Client: The target is a PepSY domain-containing protein from Pseudomonas: MIEVKDAVKVAKAAANDFLGQEMALNDLMLEEVELDPDNNTWAITLGFNVPNPNKLQRIGAALSGEIFSRKYKTFIIDAQTGEFRSMKIREI

The starting design is a nanobody: QVQLQESGGGLVQPGGSLRLSCSASGSLSGLDIVGWYRQALGKQRELVANILGDDFTDYIDSVKGRFTISRDNAKNMVYLQMNSLKPEDTAVYFCNARVLRIPRSYTREDYWGQGTQVTVSS

Predicted starting complex, target first:
Amino acid sequence: MIEVKDAVKVAKAAANDFLGQEMALNDLMLEEVELDPDNNTWAITLGFNVPNPNKLQRIGAALSGEIFSRKYKTFIIDAQTGEFRSMKIREI
Amino acid sequence: QVQLQESGGGLVQPGGSLRLSCSASGSLSGLDIVGWYRQALGKQRELVANILGDDFTDYIDSVKGRFTISRDNAKNMVYLQMNSLKPEDTAVYFCNARVLRIPRSYTREDYWGQGTQVTVSS
Repeated sequence: MIEVKDAVKVAKAAANDFLGQEMALNDLMLEEVELDPDNNTWAITLGFNVPNPNKLQRIGAALSGEIFSRKYKTFIIDAQTGEFRSMKIREI
Repeated sequence: QVQLQESGGGLVQPGGSLRLSCSASGSLSGLDIVGWYRQALGKQRELVANILGDDFTDYIDSVKGRFTISRDNAKNMVYLQMNSLKPEDTAVYFCNARVLRIPRSYTREDYWGQGTQVTVSS
């Protein structure tokens, strides 16, 4: 069984491969880990910032809120082989 | 149930250093993620650094190379060493623990400290 730190590395690589070509993944951080012993998988949740398009257009209005919003994705990693299996899509 | 208490905040000049401490009362496991968040005036709270187990660390880009998170499980303590401090680091810093009670799809519990103020100004 692979260690959780190895599963996180696989998840970060998958995030870059599947998401990083279409968007900048700013502040890509580990958010959650879970081991599913019944399916022998790591569930690794990563968070990252993306530009908030409505707030970027309001620079002159000077909102004190964020110009980025934070998104989360969960990556399912085989706990025996370290193989990336799937990415769960978070709905709005 | 986990209770968290921060200490080590204060006023410091730019370029200075502070070490924040987070004392946990209660059991933490190697799958619990302990971290530091900060909230500057008028901004949302943001994750700064976290540690999984006793040796896997992660940082936001703006603090890499300057901040170091570490964990002493024997003392039930988590630390944030902050070096080369900048005015932009001024914020209330919160310790957080994300505790997994069941290793299946059960949602985690969040525990927060009260916060410690860090002010970086000349």

How does it sit on the target?

Consultant: All structures and changes in binding here are computed, not measured. Numbering runs sequentially along each chain.

In CDR2, L52 and F56 cover a patch formed by the target's helix (V4, K5, V8) and strand residue L30. The binder's N50 hydrogen-bonds to that leucine's backbone, and D58 pairs with target K12. In CDR3, R98 and R108 form salt bridges with target E31 and E32. Each variant is compared with the best design so far, the reference.

Client: How do L52F, F56Q and R98Y together affect binding?

Consultant: Very unfavourably: predicted binding suffers greatly, and no reliable pose emerges. Two hydrophobic contacts and a salt bridge are altered at once, so the blame cannot be apportioned.

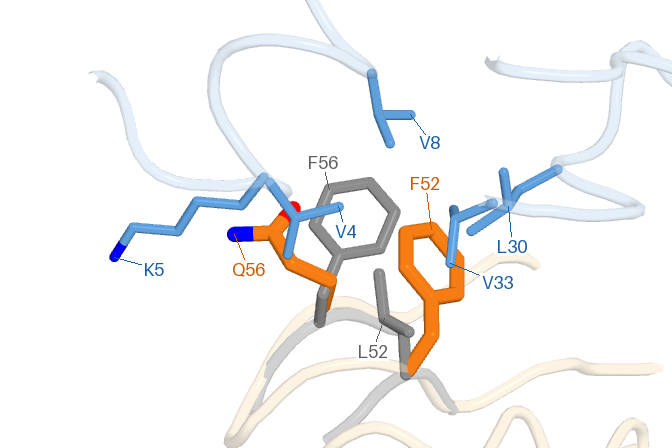
L52F and F56Q on the earlier pose near target V4, V8 and L30, with old side chains gray, new ones orange and target residues blue. These views use one predicted model apiece and draw its polar contacts as dashes; the text follows the consensus of the predictions, so the two can differ.

Client: Is the L100I variant a weaker or stronger partner?

Consultant: Stronger, by prediction, and it becomes the reference. In CDR3, leucine only grazes target V33 and E34, whereas isoleucine rests against both, plus V4 and W42. Neighbouring binder residue R101 gains a backbone hydrogen bond to target V33. Isoleucine branches close to the backbone, which may encourage strand pairing.

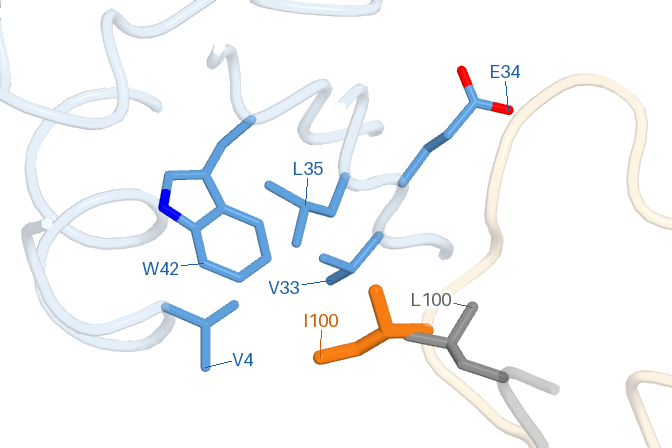
L100I on the new pose, beside target V4, V33, E34 and W42.

Client: Does L52V retain less affinity than the reference?

Consultant: Yes, it is predicted to retain less. Valine keeps target V4 and L30 but loses K5, perhaps because it is too short in this setting.

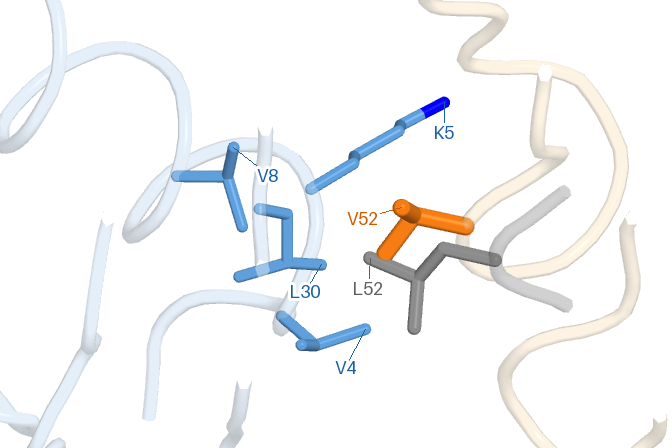
L52V beside target V4, K5 and L30.

Client: What is the effect of I33V, L52R and Y59V?

Consultant: Modelled binding suffers badly, with no dependable pose. Arginine would bring positive charge against target V4, L30 and K5, a plausible but unisolated cause.

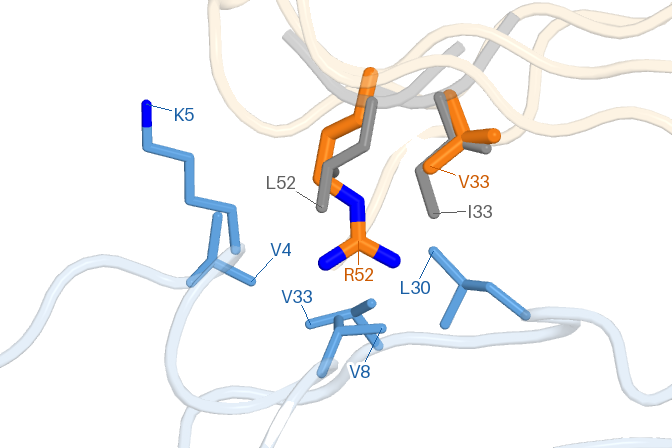
L52R and I33V on the earlier pose, near target V4, K5 and V33.

Client: Do D58G, I100L and R101P make a weaker or stronger partner?

Consultant: Weaker, the prediction suggests. The pose shifts, the salt bridge to target K12 goes, and position 100 loses its packing. Proline, lacking an amide hydrogen, keeps neither of R101's backbone bonds to target V33 and L35.

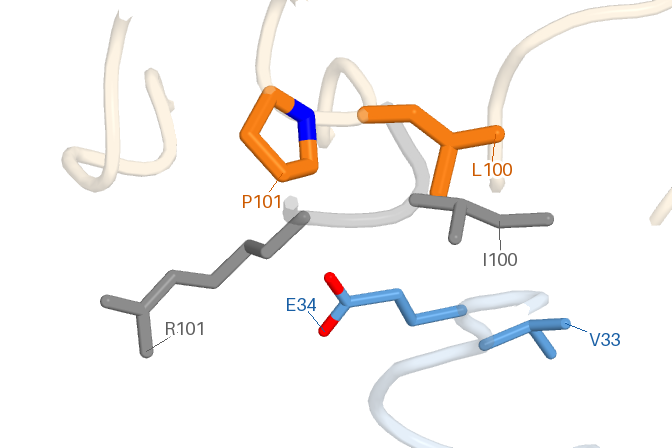
I100L and R101P on the new pose, beside target V33 and E34.

Client: Is there less affinity with N50F, D58K and P103Y?

Consultant: Yes, far less is expected, and the pose is uncertain. Lysine would face target K12 with a like charge, and phenylalanine cannot make N50's hydrogen bond. Either could contribute.

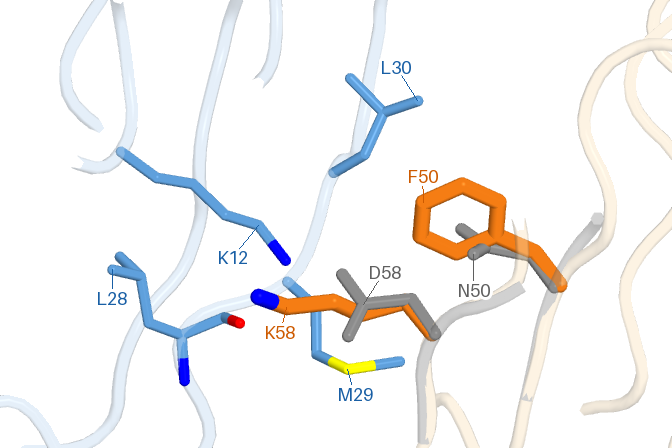
D58K and N50F on the earlier pose, near target K12 and L30.

Client: How would you characterise N50Q, F56S and Y59E?

Consultant: As highly unfavourable for predicted binding. No convincing complex forms, but serine is probably too small to replace F56 on the target helix, and glutamine may overshoot N50's backbone partner.

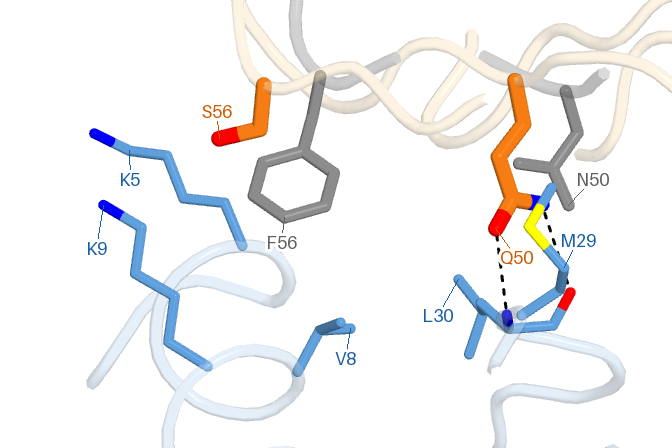
F56S and N50Q with target K5, V8, K9 and L30.

Client: Is the partner weaker or stronger with I33R, L52D and Y59R?

Consultant: Much weaker, as computed, with no settled placement. Charges replace the side chains touching target V4, L30 and V33, and burying them there is likely costly.

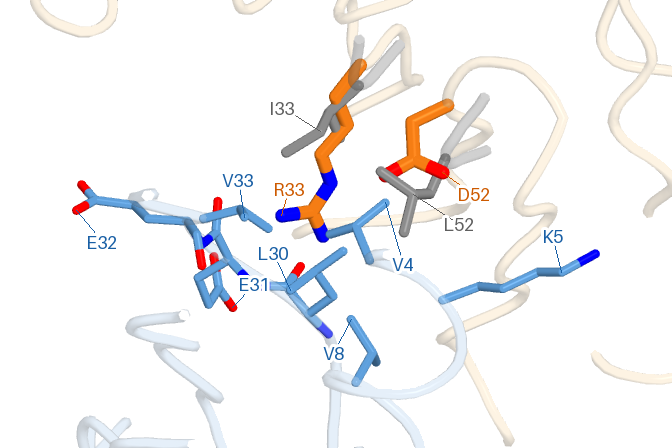
I33R and L52D on the earlier pose, near target V4, L30 and V33.

Client: Does L52F alone retain less affinity?

Consultant: Yes, far less in the model. The ring touches target V4 and V33 but leaves K5 and L30, while the binder's F56 and I100 lose target K9 and V4 respectively. Its bulk seems to disturb the surrounding fit.

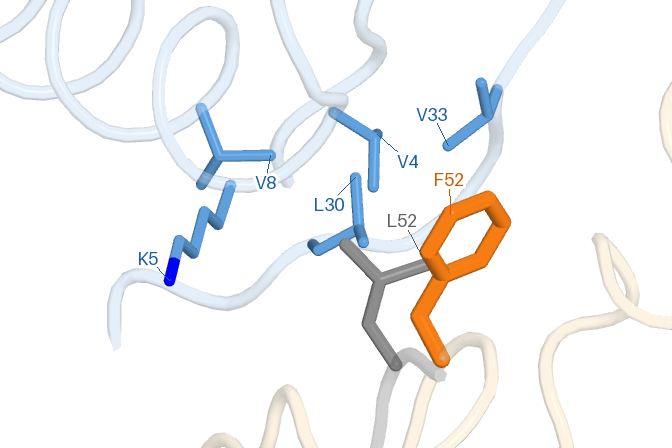
L52F among target V4, K5, L30 and V33.

Client: What do F56H, R101I and I102V do to binding?

Consultant: It is predicted to suffer. In a shifted pose, histidine keeps target V8 but loses K5 and K9. Neither new CDR3 residue holds a steady contact, so R101's backbone pairing and its salt bridge to target E32 disappear.

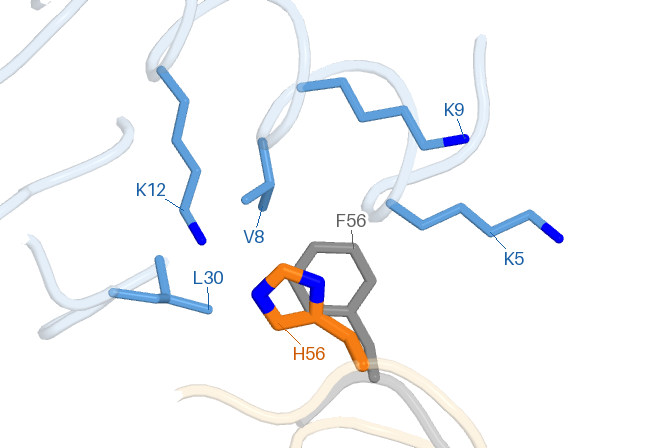
F56H beside target K5, V8 and K9.

Client: Weaker or stronger with L52F, R101V and P103G?

Consultant: Far weaker, by prediction, and without a trustworthy pose. L52F is already damaging alone, so the cost of the CDR3 substitutions is unclear.

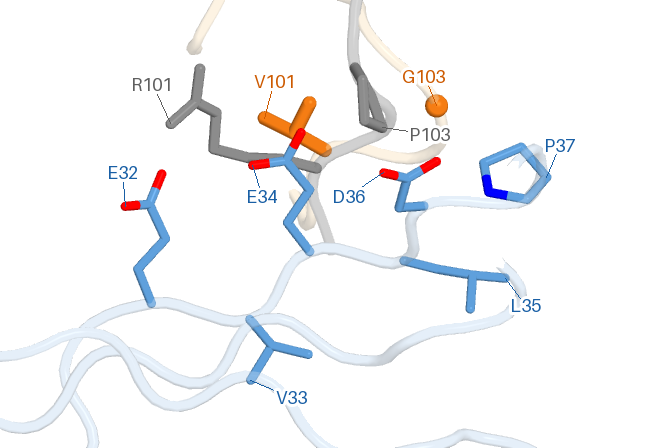
R101V and P103G along target E32 to P37.

Client: Does the variant with D58F, Y59F and P103V retain less affinity?

Consultant: No, it is predicted to hold more, and all three carry forward. F58 trades the salt bridge for packing against target V8, K12, M29 and L30, a largely nonpolar surface that plausibly suits a ring. V103 has the amide hydrogen proline lacks and adds a backbone bond to target L35. F59, like the tyrosine, only brushes target M29. No substitution can take sole credit.

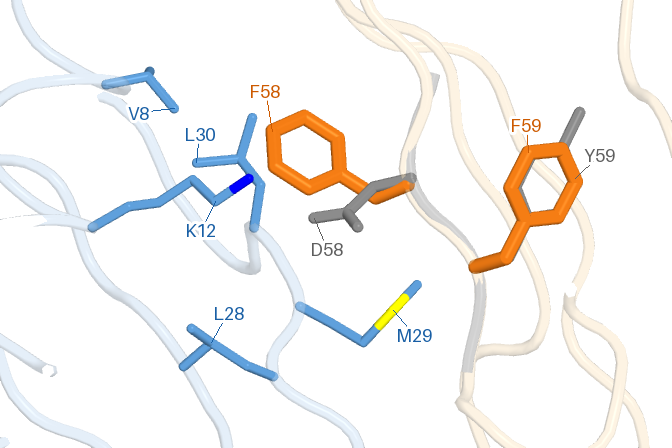
D58F and Y59F near target V8, K12, M29 and L30.

Client: What effect does N50Y have?

Consultant: A severe one: computed binding falls sharply, and no reliable pose remains. Tyrosine probably cannot fit where the small asparagine bonds to the backbone of target L30.

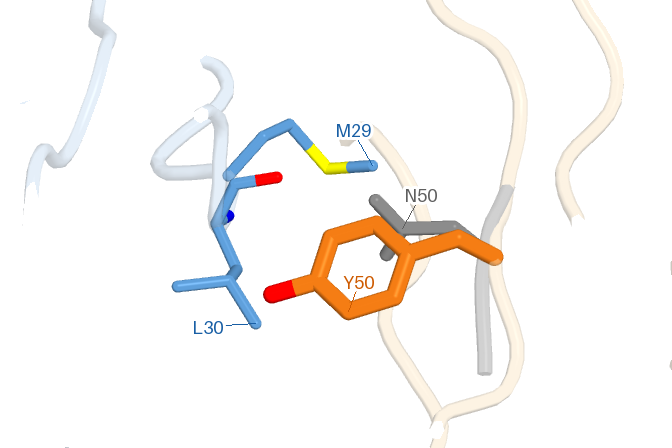
N50Y on the earlier pose, beside target M29 and L30.

Client: Do I33L, I100W and V103R weaken or strengthen the pairing?

Consultant: They are predicted to weaken it greatly. Binder residue 33 moves from target V33 to L30, yet tryptophan keeps isoleucine's partners and arginine adds salt bridges to target E34 and D36, though R101 loses its own to E34. These contacts do not explain so large a drop.

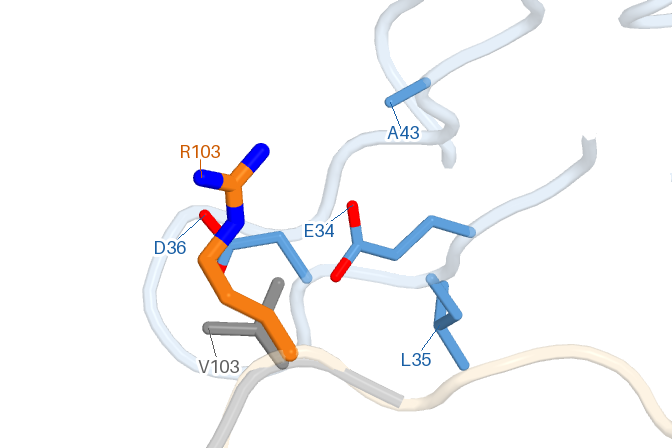
V103R beside target E34, L35 and D36.

Client: Is less affinity left after L52F, F58L and R98E?

Consultant: Yes, much less is expected, with no credible pose. Besides the harmful L52F, leucine shrinks the side chain at 58, and glutamate may repel target E31.

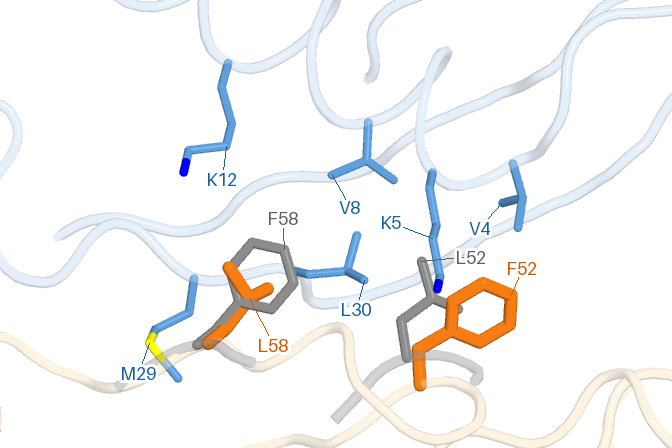
F58L and L52F on the earlier pose, near target V4, V8, K12 and L30.

Client: How does binding respond to I100L, R101P and R104N?

Consultant: Very poorly in the prediction, which leaves the placement unresolved. The first two plausibly undo CDR3's packing and strand pairing, and asparagine cannot keep R104's salt bridge to target D38.

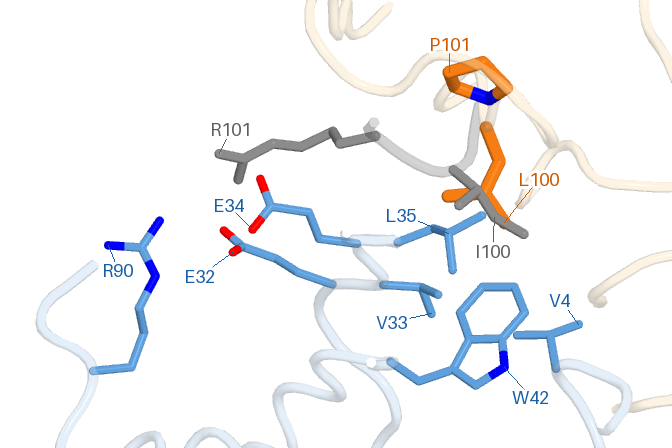
R101P and I100L on the earlier pose, near target V33, L35 and W42.

Client: Is the variant with L31F, L52V and F56V weaker or stronger?

Consultant: Stronger, the model suggests, and it becomes the reference. V52 exchanges target L30 for V8 while holding V4 and K5, and V56 keeps V8 and K9 but releases K5. The binder's T57 gains a backbone hydrogen bond to target K12, and F58 reaches target L46. Position 31 makes no steady contact before or after.

L52V alone loses in an earlier setting, so context matters. The two valines may let CDR2 settle closer to the helix, though nothing isolates that effect.

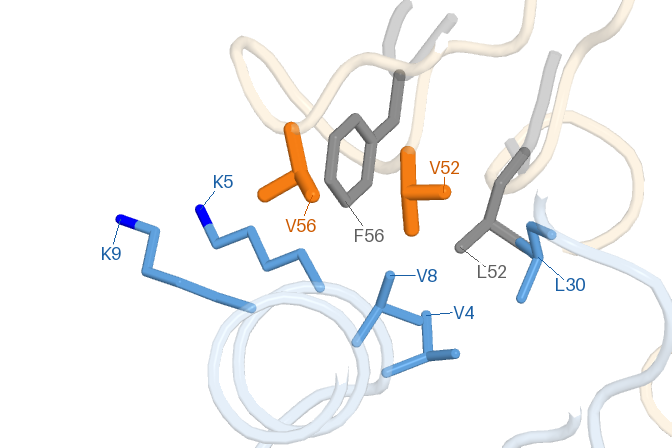
L52V and F56V against target V4, K5, V8 and K9.

Client: Do V52L, F58N and V103P leave less affinity?

Consultant: Yes, far less, as modelled. Asparagine hydrogen-bonds to target K12 and touches M29, but gives up the ring's contacts with V8, L28, L30 and L46. Leucine trades target K5 and V8 for L30, and proline forfeits the backbone bond to L35.

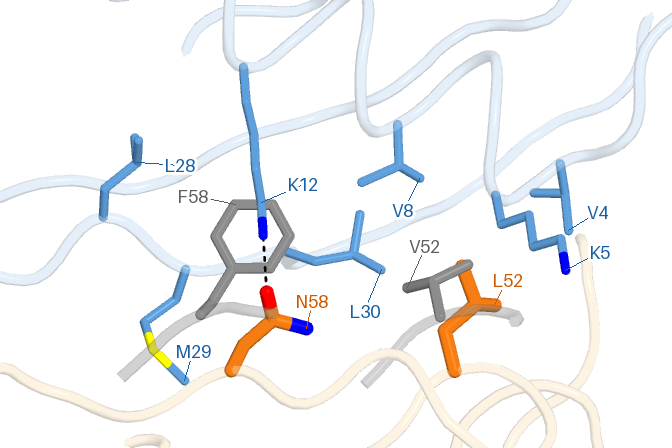
F58N and V52L near target V4, V8, K12 and L30.

Client: What is the effect of R104A?

Consultant: Unfavourable: predicted binding suffers. Arginine only skims target D38 and alanine has no lasting contact. Elsewhere, the binder's R98 loses a bond to target L30, but the contacts offer no clear explanation.

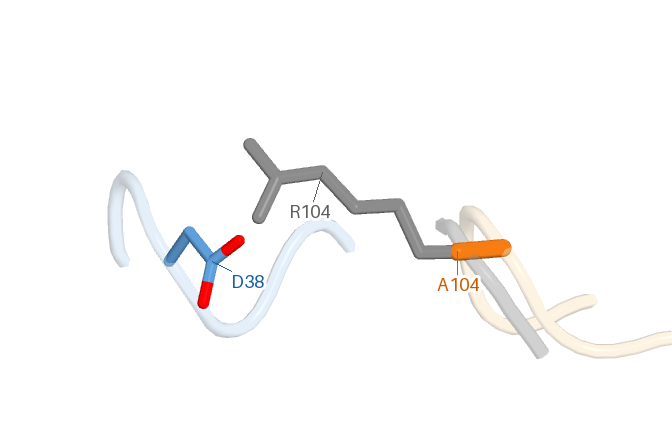
R104A beside target D38.

Client: Which design comes out best?

Consultant: The one carrying L31F, L52V, F56V, D58F, Y59F, L100I and P103V. It is predicted to bind far better than the start, with a confidently modelled interface.

Its sequence is: QVQLQESGGGLVQPGGSLRLSCSASGSLSGFDIVGWYRQALGKQRELVANIVGDDVTFFIDSVKGRFTISRDNAKNMVYLQMNSLKPEDTAVYFCNARVIRIVRSYTREDYWGQGTQVTVSS

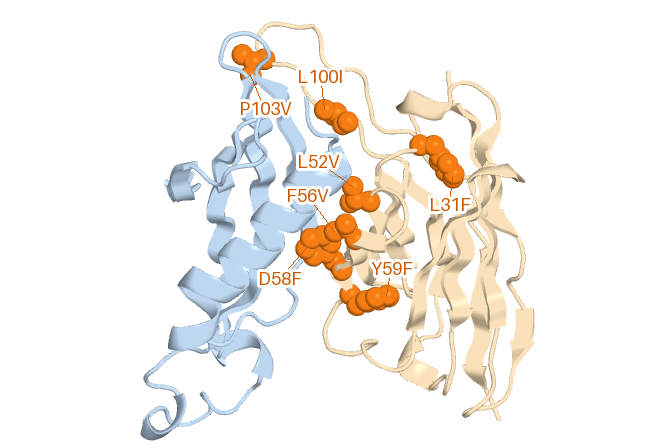
The final complex, with the target pale blue, the binder pale orange and side chains that differ from the start as orange spheres.

Client: What does this target want from a binder?

Consultant: The predictions favour nonpolar CDR2 side chains fitted to the target's helix and adjoining strand: valines together at 52 and 56, and phenylalanine at 58. Beside them, they favour keeping the small, polar N50 to bond with the backbone of target L30.

In CDR3, they favour isoleucine at 100 against target V4, V33 and W42, with R101 and V103 pairing backbone to backbone along the acidic strand, and R98 and R104 retained.

They disfavour phenylalanine at 52 and tyrosine at 50 and, judging only from combined substitutions, charge at 52, polar residues at 56 and proline at 101 or 103. Close packing and backbone hydrogen bonds appear to count for more than extra salt bridges.